The problem at this site was a mixed surface. Nonpolar side chains and histidines lay along the strands, and the neighboring loops brought in charge of both signs, including an exposed arginine. A binder had to cover the greasy parts without leaving the charged ones unanswered.

The target was a galectin from Actinomycetes, and the sequence shown may be one domain of it. The binder was an antibody Fv, a heavy and a light variable domain. Every structure and every verdict here was a model's computed reading of the interface; nothing was measured at the bench.

Target sequence: MNEYFYFEVGQYERHLVEYHYDRMWGRVRITVDHHPVVQSSLLLSFAMTKRFEFTVGHQERHHVIIDKTRKVLLAGFRPSTYNVYVDGRFAFAHEAV
Starting binder, heavy then light: VH: DVHLQESGPGLVKPSQSLSLTCYVTGYSITSFLPLTWIRQFPGNKLEWMGYIYYNGITFYNPSLKNRISITRDTSKNQFFLKLNSVTAEDTASYYCAAQPLVNTPQGWYWGQGTTLTVSS VL: QIVLTQSPAIMSASPGEKVTLTCSASSTVNSYFLYWYQQKPGSSPKLWIYSASNLASGVPARFSGSGSGTSYSLTISSLEAEDGASYFCHQSSRVPDTFGGGTKLEIK

Structure prediction before any mutation:
């Protein structure tokens, strides 16, 4: 089971952010314009919320935070909730299915 | 630990090109961080010269756009500055630097700098 | 291009005094990408404050940073002799990156 969502960042310089999570293997991959900026394994993670941070943009820069919240402490195969922040402001939430 | 070090000729004659090398250790230049050149003039003014990004894309200070080239050699883990048609106004200390993907207390990584003089 | 203005260019103060250095931007800067550097003669600039208000490693607690938008400051709560240096602000929120002209802080 994979979790996937995407969004754009930037007002004058637009970039595509894609989030991938492989629930089977606990692998996170985040790309900006198809280039990986985060690759992480959560297979042995016990945290209720995992935070991913990165910079987006070449000439117009933005700070992006994606918070992944688990339904339970050891929720490797269960859908997650996501809160996305851009430049410290809440942008949207995504409920995985 | 990330370490950057500049190397260059020290002296260049007017109208020639200057070429500098940045040697990077403790970090792969194909990773996520943009790499940059910054110079500091006599009188301490700092000027950002340009970036080269992990995907090879470059952006230059408009004041230098027609004269500057930043390139890299990923097999040597080095990146380079070329500045054409130099004048005395290009006399400065030149630094290579790397920007972190996220800000940390260790921050931006700067080389030690190398002084370049343009003189007849 | 975002112009950063630091005033005054030279400031003198005595140990124990509170010192505030300012950095004004010609347009809004994303404070996450606002940096301060300390530079002593013969050395490269050293990161001092990042994201407008966070201290870099090894920076004494007497230093603080604040500001948002177009107005930023670096404050030394009680000046020490070792704080004599040039201080530069730097924005990296929009290319071209720009630096302030610096403030040279001289210890009496």
């Amino acid at each position: 089971m994979n979790e996937y969502f995407y969004f754009e960042v930037g007002q004058y310089e637009r970039h595509l952010v894609e989030y991938h999570y492989d629930r089977m293997w606990g692998r996170v991959r985040i790309t900006v314009d198809h280039h990986p900026v985060v690759q992480s394994s959560l297979l042995l993670s016990f945290a209720m919320t995992k935070r991913f941070e990165f910079t987006v943009g070449h000439q117009e820069r933005h700070h992006v935070i994606i918070d992944k919240t688990r339904k339970v402490l050891l929720a490797g195969f269960r859908p997650s909730t996501y809160n996305v922040y851009v430049d410290g402001r809440f942008a949207f939430a995504h409920e995985a299915v | 630990d990330v370490h950057l070090q500049e190397s260059g000729p020290g002296l260049v004659k007017p109208s020639q090109s200057l070429s500098l090398t940045c040697y990077v250790t403790g970090y792969s230049i194909t990773s996520f961080l943009p790499l940059t050149w910054i110079r500091q003039f006599p009188g301490n003014k700092l000027e950002w010269m340009g970036y080269i990004y992990y995907n090879g894309i470059t952006f230059y200070n408009p004041s230098l756009k027609n004269r500057i080239s930043i390139t890299r050699d990923t097999s040597k883990n080095q990146f380079f500055l070329k500045l054409n048609s130099v004048t005395a106004e290009d006399t400065a200390s030149y630094y290579c630097a790397a920007q972190p993907l996220v800000n940390t207390p260790q921050g931006w990584y700067w080389g030690q700098g190398t002084t370049l003089t343009v003189s007849s | 291009q975002i112009v950063l203005t630091q005033s005054p260019a030279i400031m003198s103060a005595s140990p124990g005094e509170k010192v505030t250095l300012t950095c004004s931007a010609s347009s809004t800067v994303n404070s996450y990408f606002l940096y301060w550097y300390q530079q002593k003669p013969g050395s490269s600039p050293k990161l001092w404050i990042y994201s407008a208000s966070n201290l870099a490693s090894g920076v004494p607690a007497r230093f603080s940073g604040s500001g948002s938008g177009t107005s930023y400051s670096l404050t030394i709560s009680s000046l020490e002799a070792e704080d004599g240096a040039s201080y530069f602000c730097h924005q990296s929120s929009r290319v071209p990156d720009t630096f302030g002209g610096g403030t040279k802080l001289e210890i009496k």

Residues were numbered straight along each chain as shown, not by an antibody scheme. On the target, Val32, Pro36, Val37 and Phe54 supplied nonpolar surface, His35, His58, His62 and His63 supplied rings, and Glu53, Arg61 and Asp87 supplied charge. Each candidate was compared with the running best, which at first was the starting design.

### Candidate 1: heavy 32, 53, 59 and 103

Introduced into the binder, heavy Phe32 to Gln, Tyr53 to Phe, Phe59 to Tyr and Asn103 to Gly gave a predicted affinity that was improved, and all four were carried forward. In CDR-H1, Phe32 had packed against target Pro36 and Val37; Gln32 kept Val37 and hydrogen-bonded to His35 and the backbone of Pro36. In CDR-H2, Phe53 kept its packing on His58 but gave up Tyr53's hydrogen bonds to Arg61 and the His58 backbone, while Tyr59 added a hydrogen bond to His58. In CDR-H3, Gly103 formed a backbone pairing with Glu53 that Asn103 had lacked. New polar contacts may have outweighed the lost ones, but the four could not be separated.

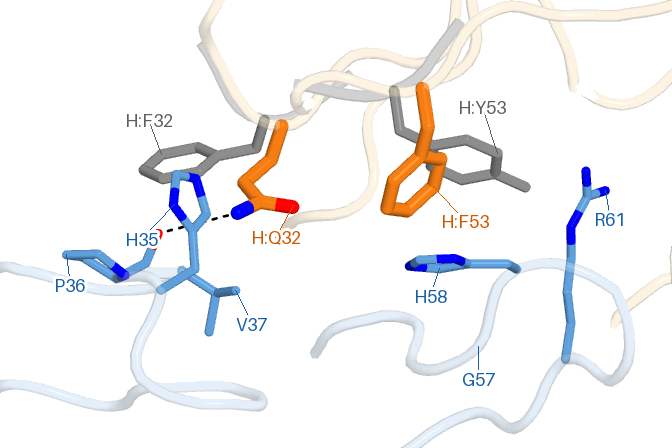
Heavy Phe32 to Gln and Tyr53 to Phe, with old side chains in gray, new ones in orange, and target residues including His35, Pro36, Val37, His58 and Arg61 in blue. Each close-up shows one of several predicted models, with close polar atoms joined by dashes; the text goes by what most predictions agree on, which may be fewer bonds.

### Candidate 2: heavy 34

Variant heavy Pro34 to Asp on the binder: predicted affinity increased relative to the running best, and Asp34 was kept. Pro34, in CDR-H1, had made no steady contact with the target. Asp34 formed a salt bridge with target Arg61, although Tyr59 lost its hydrogen bond to His58. As this was a lone replacement, the gain belonged to it, and the likely reason was opposite charge meeting the arginine.

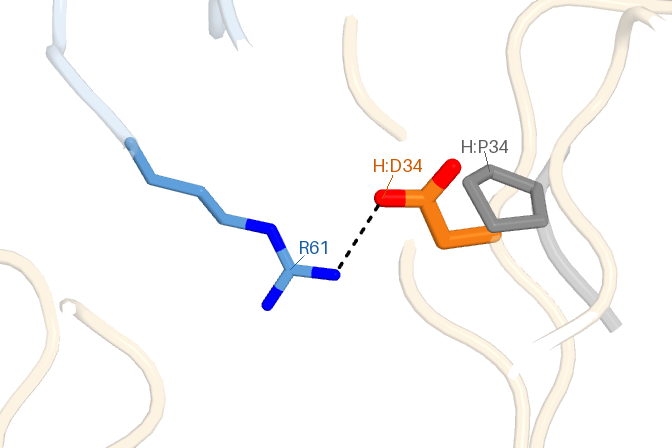
Heavy Pro34 to Asp, beside target Arg61.

### Candidate 3: heavy 32, 34, 59 and 101

Consider heavy Gln32 to Val, Asp34 to Trp, Tyr59 to Trp and Leu101 to Ile, which together were predicted to worsen binding by a large margin. The running best stayed as it was. Val32 only grazed Pro36 and Val37, and it lost the hydrogen bond Gln32 had made to the Pro36 backbone. Trp34 packed on Arg61 but could not replace the salt bridge. Trp59 kept its packing on Gln59 but lost contact with His58 and the hydrogen bond to Gln59. Ile101, in CDR-H3, held the same contacts with Thr55 as Leu101. The lost charge pairing was a plausible contributor, though the group hid each share.

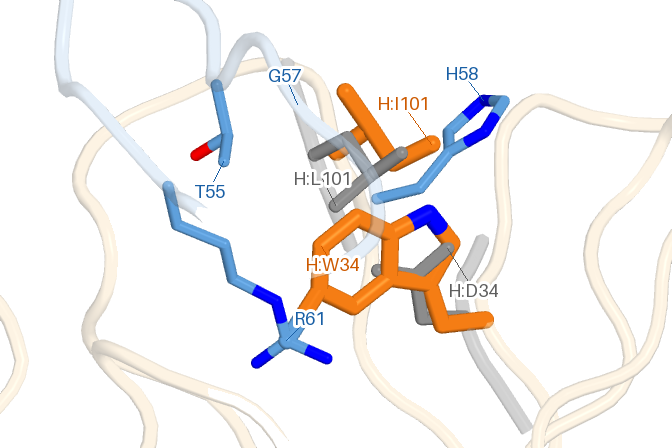
Heavy Asp34 to Trp and Leu101 to Ile, near target Thr55, His58 and Arg61.

### Candidate 4: heavy 32 and 55

The predicted affinity of the variant with heavy Gln32 to Phe and Asn55 to Asp increased, and both replacements were carried forward. Phe32 traded the hydrogen bond to the Pro36 backbone for packing on target Val32 and Val37. In CDR-H2, Asp55 kept Asn55's hydrogen bond to His58 and also packed on His35. A nonpolar ring suited the two valines, but the pair of changes shared the credit. Phe32 had been replaced in one improved group and restored in another, so neither result ranked Phe against Gln by itself.

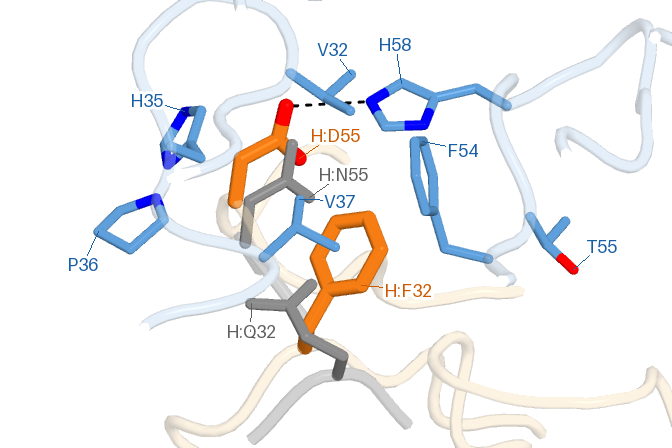
Heavy Gln32 to Phe and Asn55 to Asp, near target Val32, His35, Val37 and His58.

### Candidate 5: light 32 and 92

Introduced into the binder, light Tyr32 to Gln and Ser92 to Tyr gave a predicted affinity that was about the same, so the running best was retained. In CDR-L1, Tyr32 had packed on target His63, Asp87 and Gly88; Gln32 touched only Asp87. In CDR-L3, Tyr92 packed on Arg61 where Ser92 had hydrogen-bonded to it, and light Asp97 gained a salt bridge with the same arginine. Contacts gained at Arg61 may have offset those lost near His63.

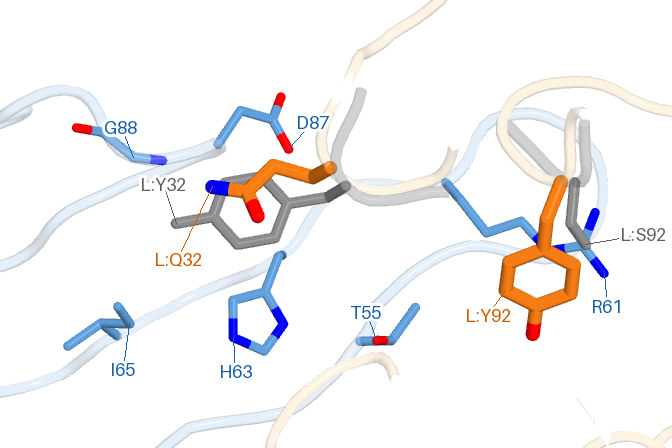
Light Tyr32 to Gln and Ser92 to Tyr, near target Arg61, His63, Asp87 and Gly88.

### Candidate 6: heavy 51, 59 and 101, light 32

Variant heavy Tyr51 to Lys, Tyr59 to Val and Leu101 to Glu, with light Tyr32 to His: predicted affinity fell far below the running best, which remained in place. In CDR-H2, Lys51 set a positive charge close to target Arg61. Val59 kept its packing on Gln59 but not the hydrogen bond. Glu101 packed on Phe54 and hydrogen-bonded to the Thr55 backbone, losing Leu101's own backbone pairing there. Light His32 kept only His63, adding a hydrogen bond to it. Repulsion between like charges probably hurt, but four changes arrived together.

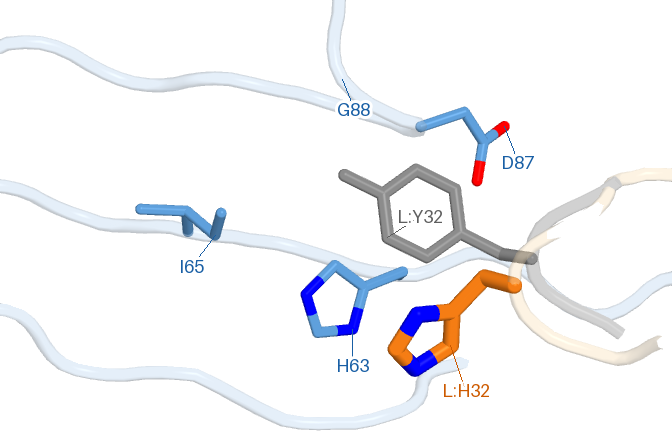
Light Tyr32 to His, near target His63, Asp87 and Gly88.

### Candidate 7: heavy 57 and light 33

Consider heavy Ile57 to Leu with light Phe33 to Leu, which was predicted to leave binding much as it was; the running best was unchanged. In CDR-H2, Leu57 nearly lost touch with target His58. In CDR-L1, Phe33 had packed on Thr55, Arg61, His62 and His63, while Leu33 kept only Arg61. Light Asn30 added packing on Asp87. The contacts did not fully explain why so little changed, though both new side chains were still nonpolar.

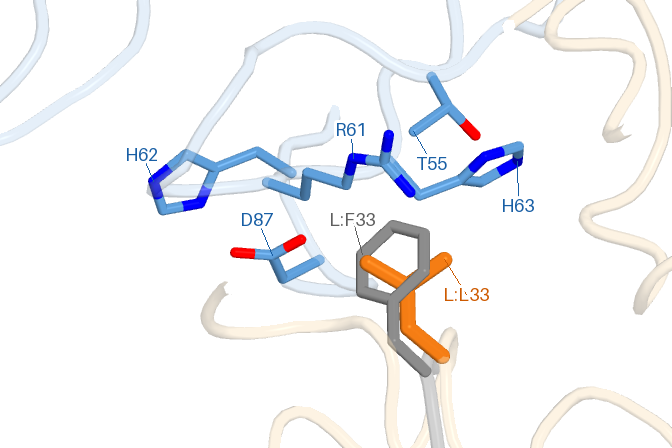
Light Phe33 to Leu, near target Thr55, Arg61, His62 and His63.

### Candidate 8: heavy 53, 99 and 101, light 32

The predicted affinity of the variant with heavy Phe53 to Tyr, Gln99 to Glu and Leu101 to Val, plus light Tyr32 to Leu, was roughly maintained, and the running best stood. Tyr53 regained hydrogen bonds to target Arg61 and the His58 backbone. Glu99, in CDR-H3, turned a hydrogen bond to Arg61 into a salt bridge. Val101 kept its backbone pairing with Thr55 but packed on Val37 instead, and light Leu32 kept only Asp87. Heavy Phe32, Tyr54 and Val102 also lost packing, which may have balanced the gains at Arg61.

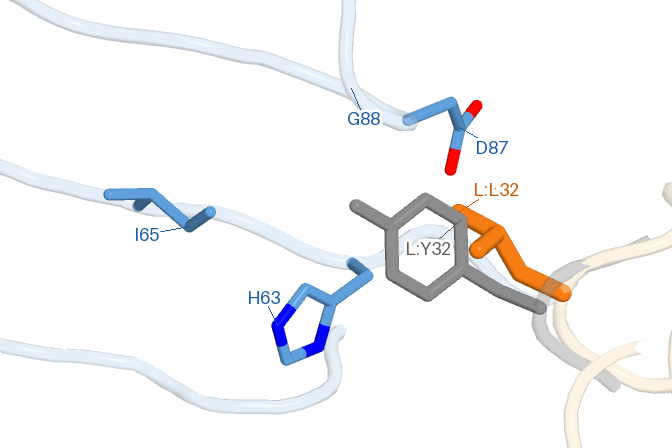
Light Tyr32 to Leu, near target His63, Asp87 and Gly88.

### Candidate 9: heavy 57

Introduced into the binder, heavy Ile57 to Tyr gave a predicted affinity that was about the same, and the running best carried on. Ile57 had packed on target His58; Tyr57 made no steady contact. Since this was a lone replacement, that one packing contact appeared to matter little.

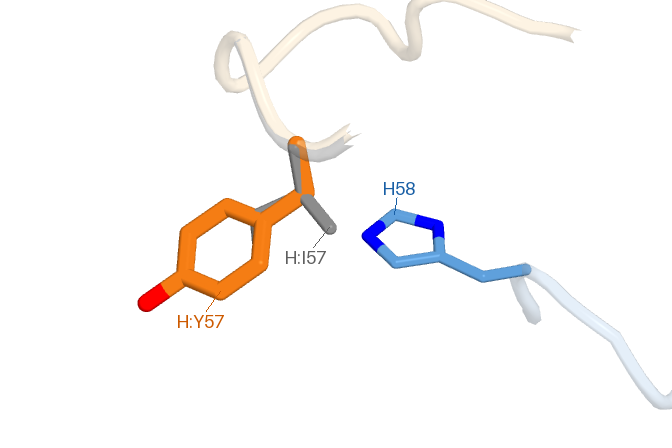
Heavy Ile57 to Tyr, near target His58.

### Candidate 10: heavy 101 and light 95

Variant heavy Leu101 to Ile with light Val95 to Ile: predicted affinity roughly matched the running best, which was kept. Ile101 held both the backbone pairing and the packing at target Thr55. In CDR-L3, Ile95 did the same at Gln59. Each change swapped one nonpolar side chain for another of similar size, which fits the small effect.

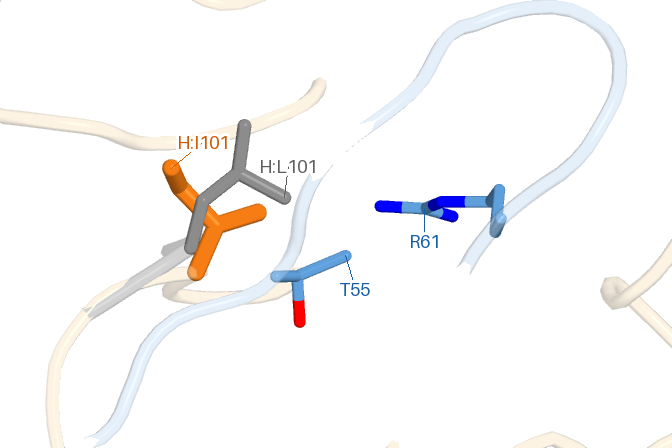
Heavy Leu101 to Ile, near target Thr55 and Arg61.

### Candidate 11: heavy 103 and light 94

Consider heavy Gly103 to Leu with light Arg94 to Asn, a pair predicted to worsen binding greatly. Neither was adopted. Leu103 packed on target His63 but lost the backbone pairing with Glu53. In CDR-L3, Arg94 had packed on Tyr12 and Glu60; the shorter Asn94 only skimmed Gln59 and Glu60. Both losses were plausible causes, and this candidate could not divide the blame.

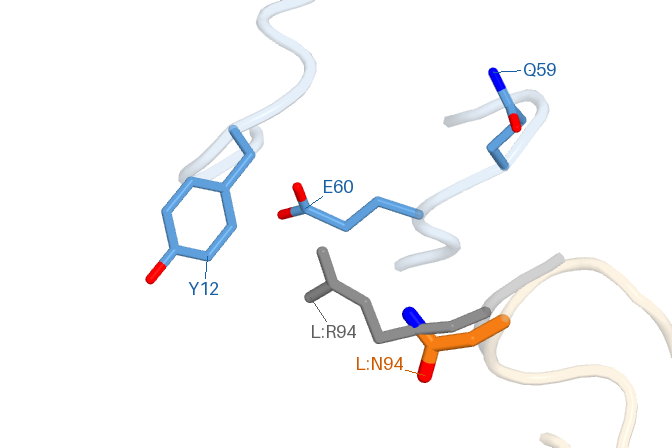
Light Arg94 to Asn, near target Tyr12, Gln59 and Glu60.

### Candidate 12: light 33

The light Phe33 to Arg variant's predicted affinity for the target decreased sharply, and Phe33 stayed. Phe33 had packed on target Thr55, Arg61, His62 and His63. Arg33 packed only on Arg61, with its positive charge close to another. This was a lone replacement, so the drop was its own, and like charges were the likely reason.

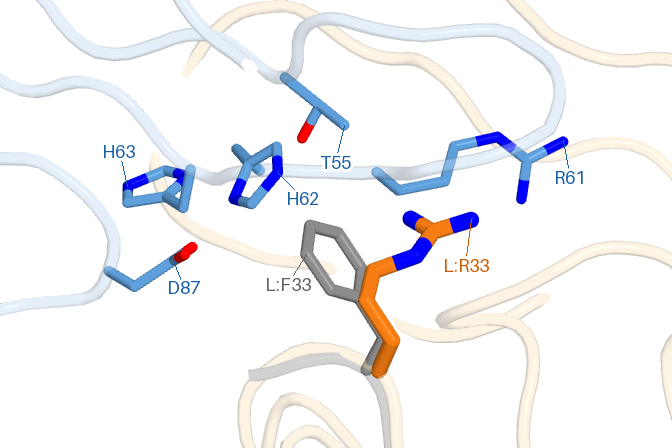
Light Phe33 to Arg, near target Thr55, Arg61, His62 and His63.

### Candidate 13: heavy 53, 59 and 101, light 32

Introduced into the binder, heavy Phe53 to Gln, Tyr59 to His and Leu101 to Ser, with light Tyr32 to Thr, gave a predicted affinity that was compromised, so the running best held. Gln53 still packed on target His58 and added hydrogen bonds to it and to the Gly57 backbone. His59 lost the hydrogen bond to Gln59, Ser101 kept its backbone pairing but lost its packing on Thr55, and light Thr32 kept only His63. Smaller or more polar side chains may have covered the surface less well, though no single one could be blamed.

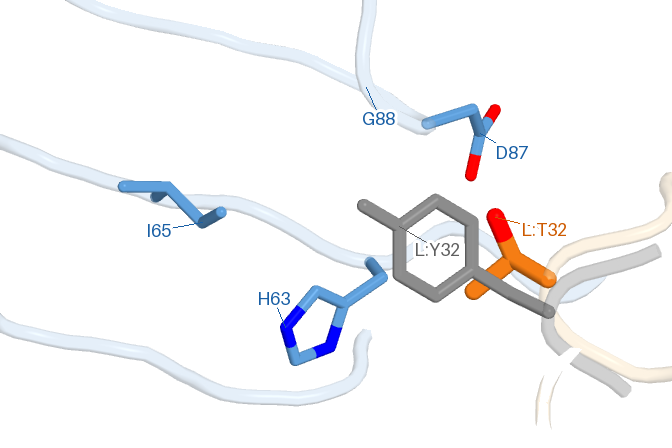
Light Tyr32 to Thr, near target His63, Asp87 and Gly88.

### Candidate 14: heavy 103

Variant heavy Gly103 to Asn on the binder: predicted affinity decreased relative to the running best, and Gly103 was retained. The backbone pairing with target Glu53 vanished, and Asn103 made no steady contact in its place. With nothing else replaced, the loss pointed to glycine, perhaps because having no side chain let the loop sit close.

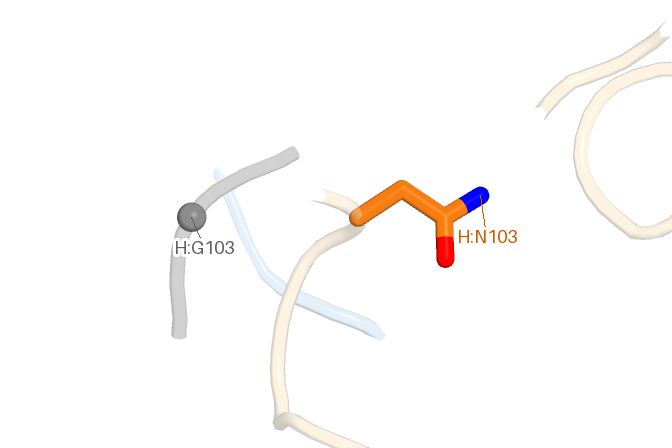
Heavy Gly103 to Asn, with the old binder laid onto the new pose and no target residue close enough to be drawn.

### Candidate 15: heavy 51 and 55

Consider heavy Tyr51 to His with Asp55 to Val, which was predicted to worsen binding; the running best was not replaced. His51 gained a hydrogen bond to target Arg61, where Tyr51 had made only slight contact. Val55 lost the hydrogen bond to His58 and most of the packing on His35. Valine cannot hydrogen-bond through its side chain, so losing Asp55 may have cost more than His51 returned.

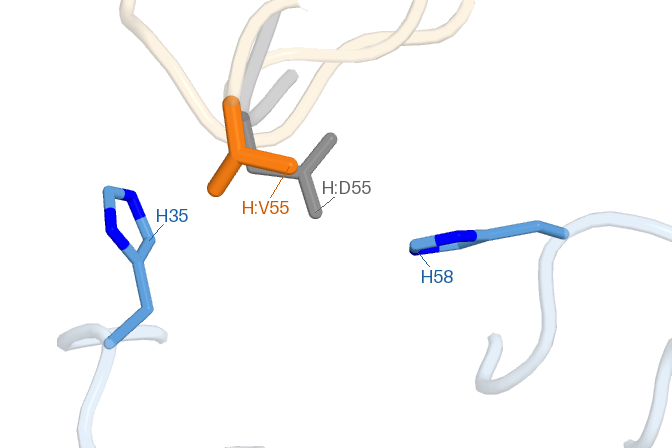
Heavy Asp55 to Val, near target His35 and His58.

### Candidate 16: heavy 32 and 108

The predicted affinity of the variant with heavy Phe32 to Tyr and Trp108 to Tyr increased, and both replacements entered the running best. Tyr32 kept packing on target Val37, exchanged Val32 for His35, and hydrogen-bonded to the Thr55 backbone. Residue 108, in CDR-H3, had no steady contact before or after. Heavy Thr104 gained a hydrogen bond to Glu53, while light Ser92 lost one to Arg61. Tyrosine kept the ring and added a polar group, a likely help at 32, though the share due to 108 stayed unknown.

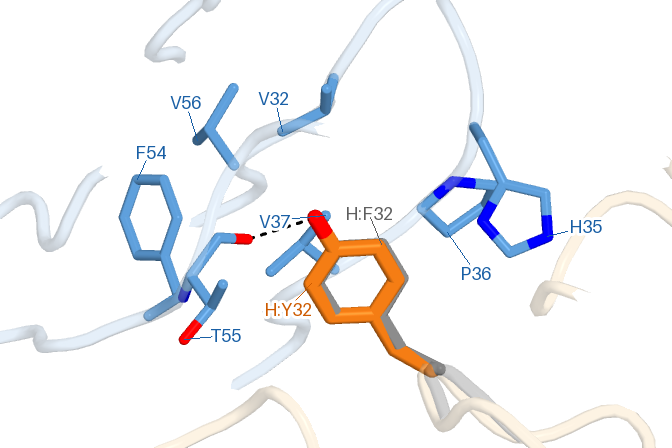
Heavy Phe32 to Tyr, near target His35, Val37 and Thr55.

### The design that came through

The last candidate was the overall best, predicted to bind far better than the starting design.

Final binder, heavy then light: VH: DVHLQESGPGLVKPSQSLSLTCYVTGYSITSYLDLTWIRQFPGNKLEWMGYIFYDGITYYNPSLKNRISITRDTSKNQFFLKLNSVTAEDTASYYCAAQPLVGTPQGYYWGQGTTLTVSS VL: QIVLTQSPAIMSASPGEKVTLTCSASSTVNSYFLYWYQQKPGSSPKLWIYSASNLASGVPARFSGSGSGTSYSLTISSLEAEDGASYFCHQSSRVPDTFGGGTKLEIK

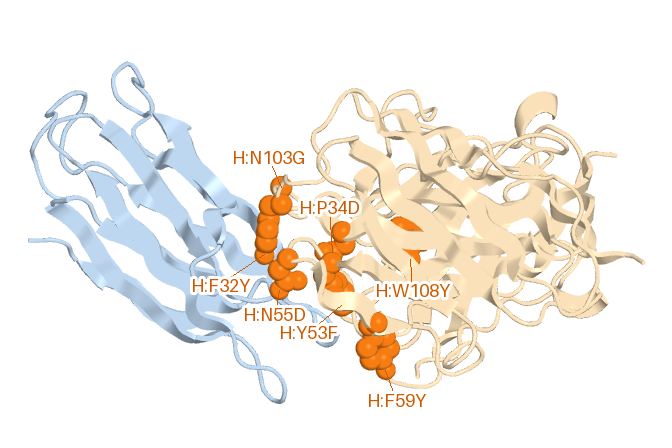
The whole final complex, with the target in pale blue, the binder in pale orange, and side chains that differ from the start as orange spheres.

### What this target wanted from a binder

The predictions favored answering target Arg61 with negative charge or neutral polar groups. Heavy Asp34 had the clearest support, and Gln or Glu at heavy 99 both seemed workable. Positive charge nearby was best avoided: Arg at light 33 failed alone, and Lys at heavy 51 sat in a failing group. Light 33 favored a nonpolar side chain, Phe or perhaps Leu.

Glycine was favored at heavy 103, where the backbone paired with Glu53. Heavy 101 appeared to want a nonpolar side chain beside Thr55: Leu, Ile and Val all appeared in candidates that held steady, while Glu and Ser appeared only in losing groups.

Other preferences were less certain. An aromatic residue at heavy 32, best as Tyr, suited Val37 and His35. Asp at heavy 55 suited His58, Tyr at heavy 59 suited Gln59, and Arg at light 94 was worth keeping. Heavy 57 looked tolerant, and heavy 53 accepted Phe or Tyr.